A proline at the start of a helix is the landmark of this site on ribonuclease VapC from Cyanophyceae, its nonpolar ring set among polar and charged neighbours. The binder is an 83-residue, three-helix minibinder. All structures and binding outcomes here are computed, not measured.

Target sequence: MGYLLDTNIVSAFLKQNPEIGLKIRELRYQGQFIGISGITYYEIQRGLLRTNATKKLALFEQFCQDYPILFLDDLRIFQKASEIDADLTRQGRIIQDADILIAATAIAHGLILVSHDSDLTRVKDLQLENWLIA

Starting binder: DYEGRVERLRERYRAAREVIEDPRDLEELERAMRDFEAAYARLMEVANAGLDFDNDEESEAYNEFMDALDVLLRLLLEAAALQ

Predicted complex (target, then binder):
Amino acid sequence: MGYLLDTNIVSAFLKQNPEIGLKIRELRYQGQFIGISGITYYEIQRGLLRTNATKKLALFEQFCQDYPILFLDDLRIFQKASEIDADLTRQGRIIQDADILIAATAIAHGLILVSHDSDLTRVKDLQLENWLIA
Amino acid sequence: DYEGRVERLRERYRAAREVIEDPRDLEELERAMRDFEAAYARLMEVANAGLDFDNDEESEAYNEFMDALDVLLRLLLEAAALQ
């Protein structure tokens, strides 16, 4: 089983949240896949550059050497994202495109998405965990 | 919840001690556990002192804790493979 970490979870890791660090390491040593979306990379990188957070930039560079980045490089990801958007729209829900694309990436790769965004519980076929509710 | 996760590691440590037969491997595991407990205790002391989130001492304690954790997890994984 594998995990896709959303932006908020990576931010917690960069803030040296020991519970997140411990969880990631436990899963890694169990042989579990852990990665992020290219969208998450962009969101983290731009925020760190905007604030000139040099220490966190170095931590994030090391994180990306250790954990793969999954890109939007398969038409099936966009097909799944389109289905998610249409379904949520019929439910009267608005979720940002970035979140829909991250969820679609997780579904297309058979990964558990790690996020504390409760709106994602409405996404059909998404396996979701929240590591920041304790 | 650090305490709950650490206690599960202690349980795995106790189980690993029961399957390791080589005295040198057992001493290595016991040393890794001692180092982890010391690093955990230091991390809790630094966190309880109410230091700033970006404090260098807190970052060093965090890194030491994670290094000790990495060694311990590797040894626990190796011990689990003996079963």

Each trial alters the parent, the best binder so far. The first parent is the starting binder, which the prediction cannot place reliably on the target.

Trial 1. Does D to S at position 1 make this a better or a worse binder?

Result: Neither; predicted binding stays comparable. This terminal loop residue loses its negative side chain, but the binder's placement remains uncertain and the parent is kept.

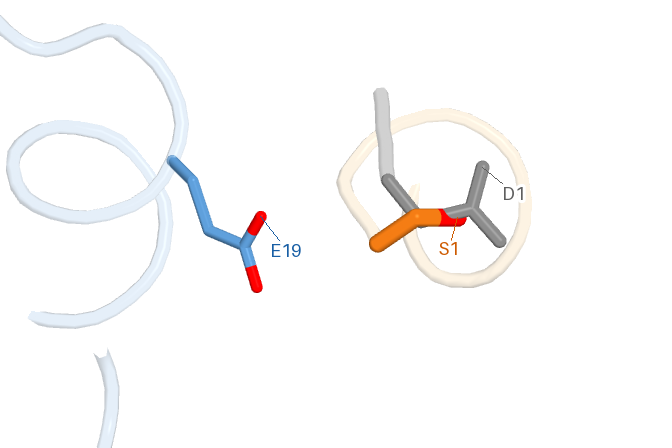
D to S at position 1 with target E19, showing the old side chain in gray, the new one in orange and the target residue in blue. Dashes in these pictures mark polar contacts in a single prediction; some don't hold up in repeat predictions, and the text doesn't count them.

Trial 2. Is binding worse or better with L to Q at position 69?

Result: Worse, by prediction. A polar amide replaces a hydrophobic side chain in helix 3, with no dependable contacts to explain the loss.

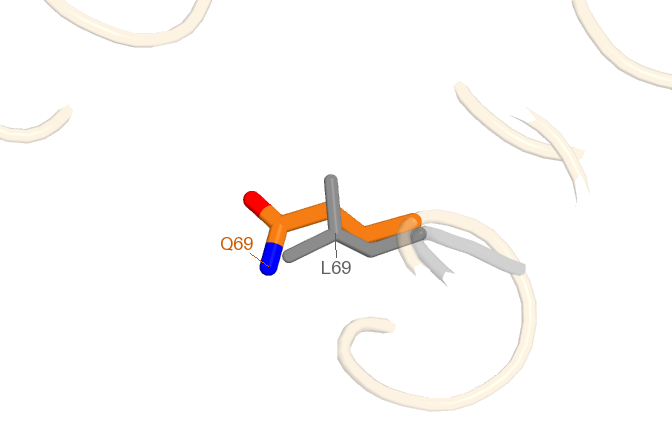
L to Q at position 69, with the old binder overlaid on the new pose and no target residue nearby.

Trial 3. What would you expect from L to S at position 43, F to V at position 53 and Y to A at position 62?

Result: Weaker predicted binding. Side chains shrink in helix 2, a loop and helix 3, respectively. Lost nonpolar surface may be responsible, but the three effects cannot be separated here.

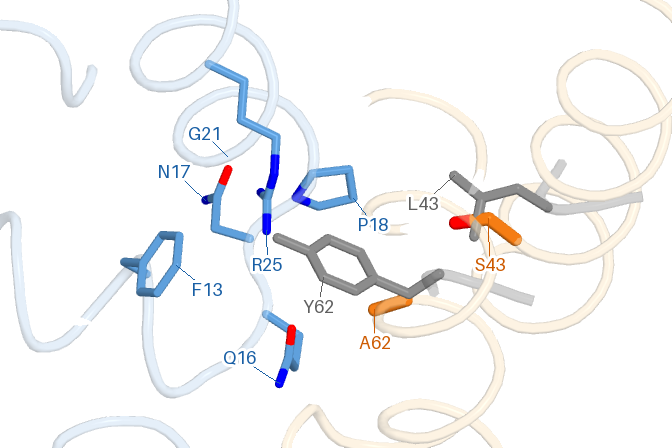
Y to A at position 62 and L to S at position 43, with target F13, Q16 and P18.

Trial 4. In which direction does R to Q at position 74 push binding?

Result: Nowhere much; the prediction stays put, and so does the parent. The new glutamine in helix 3 only grazes target Y29, and the arginine's contacts are uncertain.

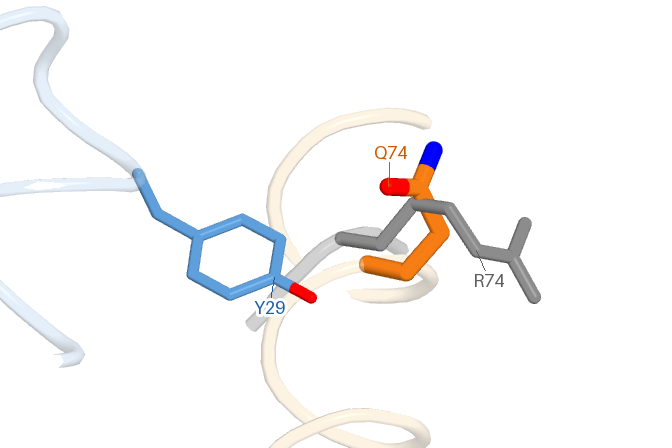
R to Q at position 74, with target Y29.

Trial 5. Does Y to A at position 62, on its own, raise binding?

Result: It doesn't; it lowers predicted binding. Removing this aromatic ring is enough to hurt, although neither version docks clearly enough to show why.

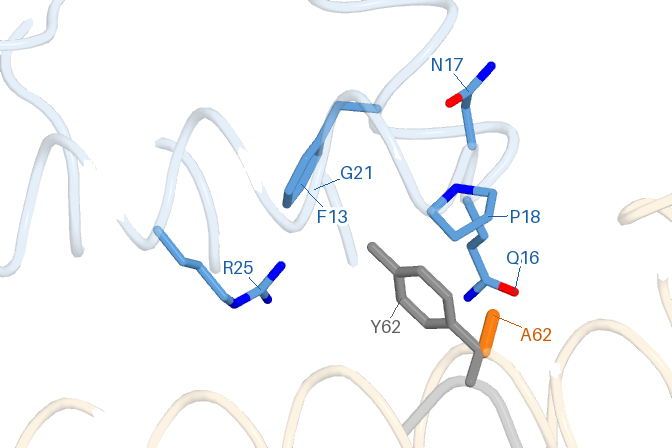
Y to A at position 62, with target Q16, N17 and P18.

Trial 6. Is the binder better or worse for D to E at position 70?

Result: Worse, as modelled. This helix 3 residue keeps its charge and lengthens by one carbon, so reach may matter, though no reliable contacts confirm it.

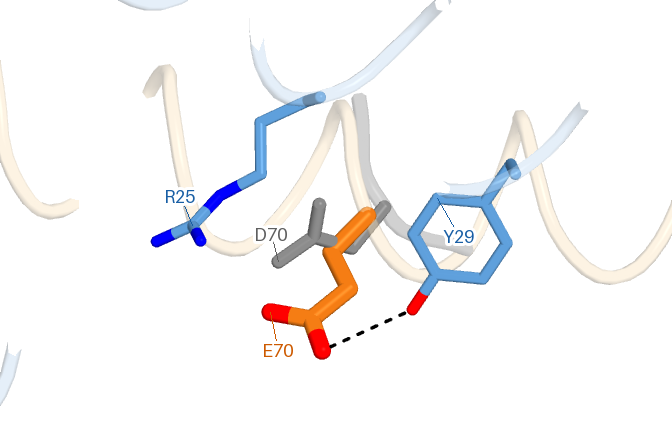
D to E at position 70, with target R25 and Y29.

Trial 7. Does binding get worse or better with Y to H at position 62?

Result: It is predicted to get worse. The smaller, more polar ring apparently cannot stand in for tyrosine, but its contacts are unresolved.

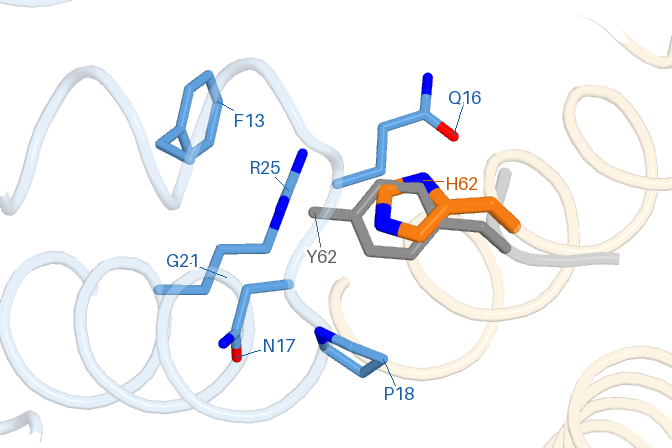
Y to H at position 62, with target Q16, N17 and P18.

Trial 8. What, if anything, should D to V at position 70 do to binding strength?

Result: It is expected to weaken it. Valine removes the charge and suits helices rather poorly, but without a settled placement the cause stays open.

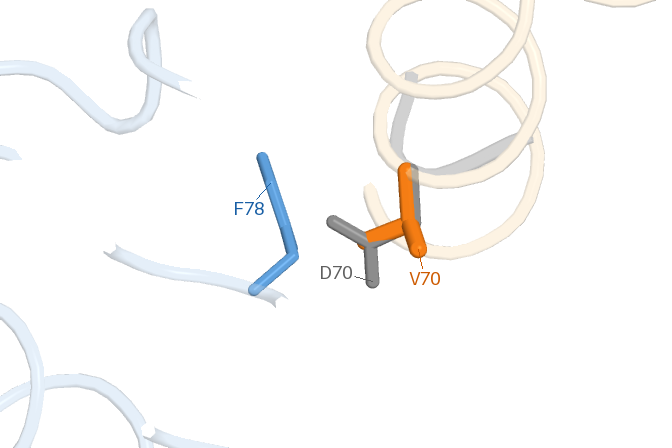
D to V at position 70, with target F78 and the old binder overlaid on the new pose.

Trial 9. Which way does binding move with R to I at position 5, M to F at position 66 and D to L at position 70?

Result: Downward, in the prediction. Helices 1 and 3 become more hydrophobic without finding a definite fit, and no single substitution can be blamed.

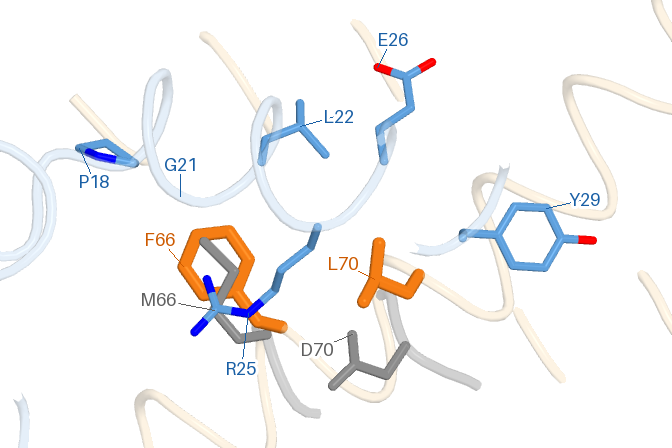
M to F at position 66 and D to L at position 70, with target G21, R25 and Y29.

Trial 10. Do Y to R at position 2, L to E at position 69 and L to Y at position 77 raise binding?

Result: They don't; computed binding falls. Losing L69 may contribute, as in trial 2, but there are no trustworthy contacts to consult. The starting binder is still the parent.

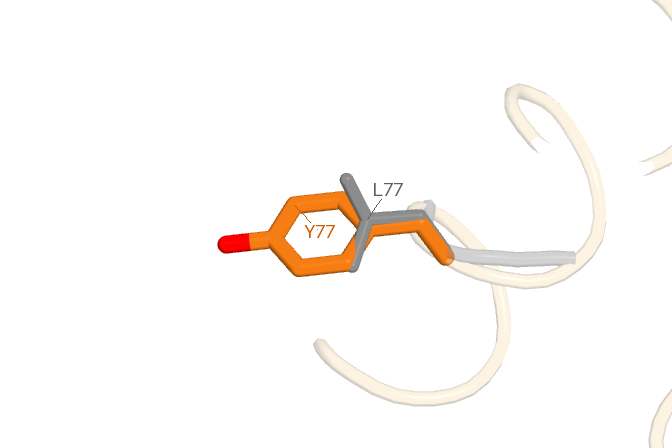
L to Y at position 77, with the old binder overlaid on the new pose and no target residue nearby.

Trial 11. Does Y to L at position 2 give a better or a worse binder?

Result: A far better predicted binder, which becomes the parent. The tyrosine version has no clear placement, whereas L2 in helix 1 rests against target P18 and E19. A compact aliphatic side chain plausibly fits the proline ring and the glutamate's carbon stem better than a bulky phenol does.

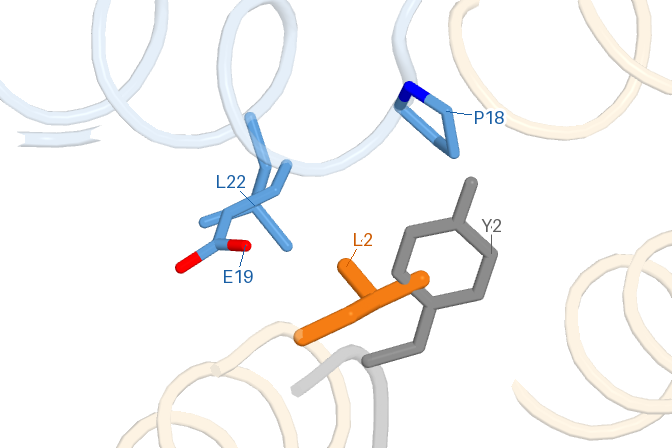
Y to L at position 2, with target P18, E19 and L22.

Trial 12. Is binding worse or better with R to D at position 5, Y to V at position 62 and M to H at position 66?

Result: Worse, as computed. Binder position 5 trades a salt bridge with target E19 for one with K23, and now puts a negative charge near E19. Binder V62 keeps the tyrosine's contact with target Q16 but loses P18. Binder H66 retains methionine's contacts with target G21 and R25, adding hydrogen bonds to R25 and the P18 backbone. The new bonds apparently do not offset the combined losses.

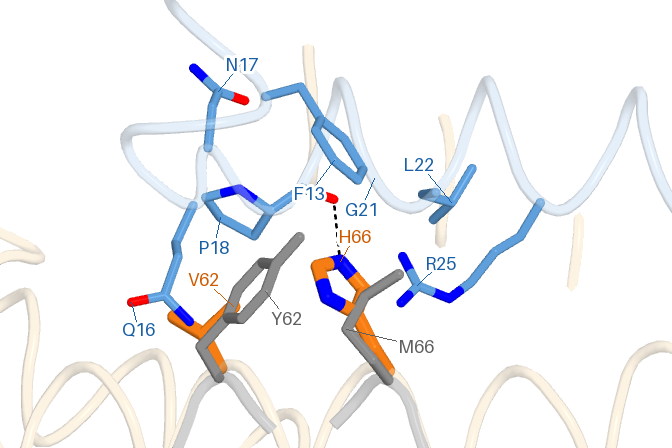
M to H at position 66 and Y to V at position 62, with target Q16, P18, G21 and R25.

Trial 13. What would you expect D to S at position 1 to do in this parent?

Result: Probably nothing; predicted binding is about level, and the parent stays. Both residues make a backbone hydrogen bond to target E19, which may be why the side chain matters little.

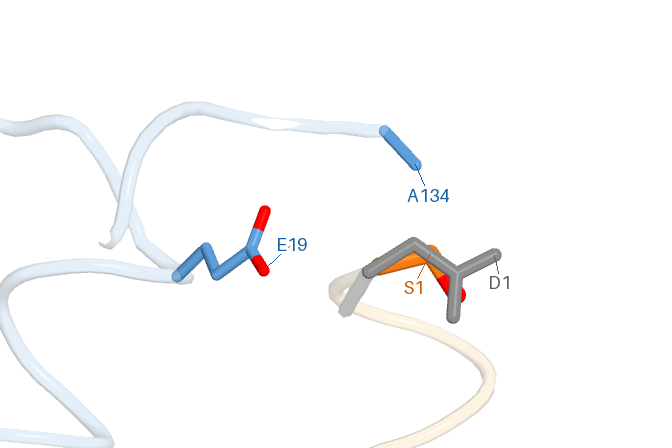
D to S at position 1, with target E19 and A134.

Trial 14. In which direction does Y to T at position 62 push binding?

Result: Steeply downward, by prediction. Threonine still touches target Q16 but no longer reaches P18, and binder L2 loses its packing against target E19. New polar links, from binder R5 to target E26 and binder N63 to target Q16, do not rescue it. Covering the proline seems to need a large ring, consistent with the alanine, histidine and valine variants.

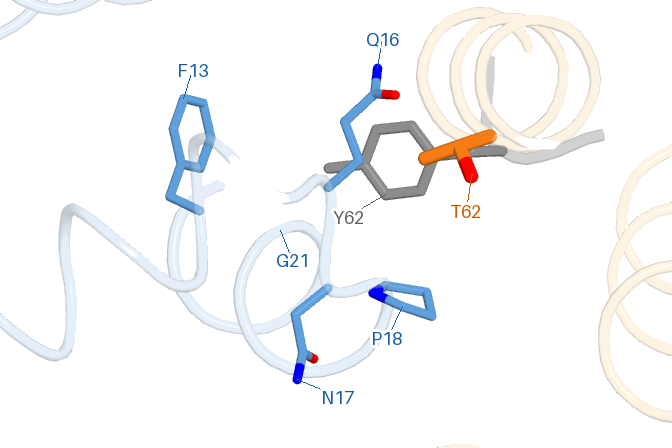
Y to T at position 62, with target Q16, N17 and P18.

Trial 15. Do D to S at position 1, R to V at position 5 and L to E at position 77 raise binding?

Result: They do in the prediction, and all three pass into the parent. Binder V5 lies against target E19 and L22, giving up arginine's salt bridge with E19 but also its likely repulsion from K23. Binder E77 meets target Y29 and Q30, where leucine only brushes Y29, and binder R8 gains a salt bridge with target E26. The serine alone changes little, so the gain probably comes from position 5, position 77 or both.

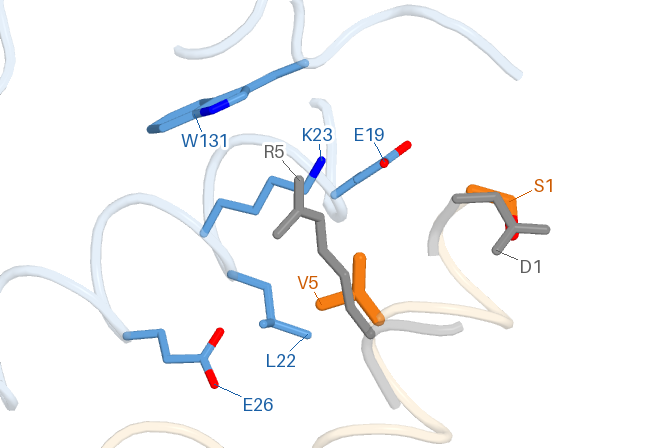
R to V at position 5 and D to S at position 1, with target E19, L22 and K23.

Trial 16. Does E to Y at position 58 turn this into a better or a worse binder?

Result: A better binder, as modelled, and it is carried forward. The glutamate in helix 3 has no lasting target contact, while tyrosine donates a hydrogen bond to the backbone of target Q16. Binder F53 also gains a backbone hydrogen bond to target K55. Together these appear to outweigh the loss of binder R8's salt bridge with target E26.

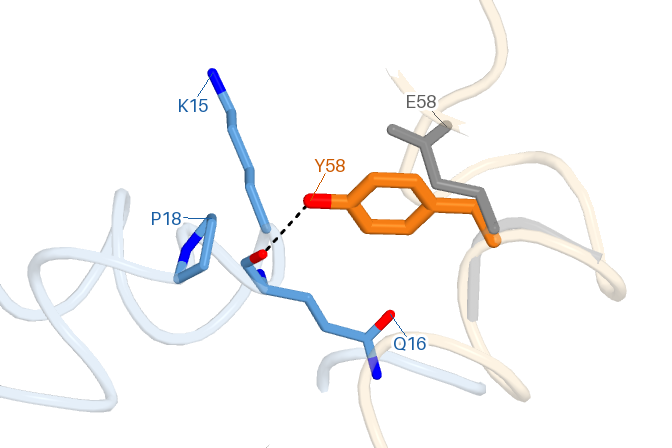
E to Y at position 58, with target K15, Q16 and P18.

Trial 17. Is binding worse or better with L to Q at position 69 in this parent?

Result: Predicted binding is worse. Leucine sits against both target L22 and R25; glutamine keeps L22 and hydrogen-bonds to its backbone, but loses R25. Binder V5 also slips off target E19. Together with trial 2, this suggests that the spot suits a nonpolar side chain.

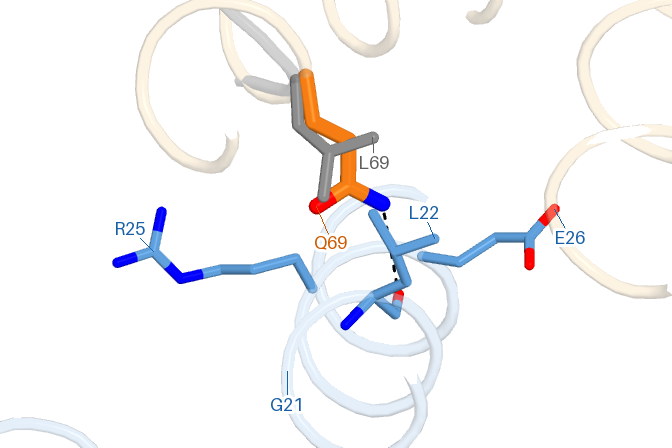
L to Q at position 69, with target G21, L22, R25 and E26.

The best design overall is that of trial 16, predicted to bind far better than the start and with a confidently modelled interface. It carries S1, L2, V5, Y58 and E77.

Final binder: SLEGVVERLRERYRAAREVIEDPRDLEELERAMRDFEAAYARLMEVANAGLDFDNDEYSEAYNEFMDALDVLLRLLEEAAALQ

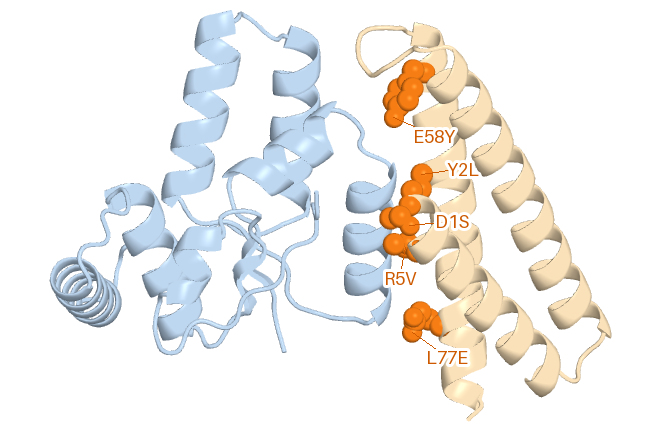
The final complex, with the target in pale blue, the binder in pale orange and side chains that differ from the start as orange spheres.

What does this target want from a binder? The predictions favor nonpolar cover for target P18, above all leucine at binder position 2 and tyrosine at 62, joined by binder L43 and F65. Along the target helix, they favor hydrophobic side chains against G21, L22 and the stem of R25, supplied by binder V5, M66, L69 and L73; of these, only L69 is tested alone.

Polar contacts border this patch in the model. A short acid at binder position 70 pairs with target R25, and a tyrosine at binder position 58 reaches the backbone of target Q16. At one end, binder F53 nestles among target K15, K55, K56 and L59; at the other, binder R74 and E77 meet target Y29. Position 1 tolerates serine, and position 74 tolerates glutamine, at least in the starting binder. The predictions argue against tyrosine at position 2, a smaller residue at 62, a polar one at 69, and a longer or nonpolar replacement for the aspartate at 70.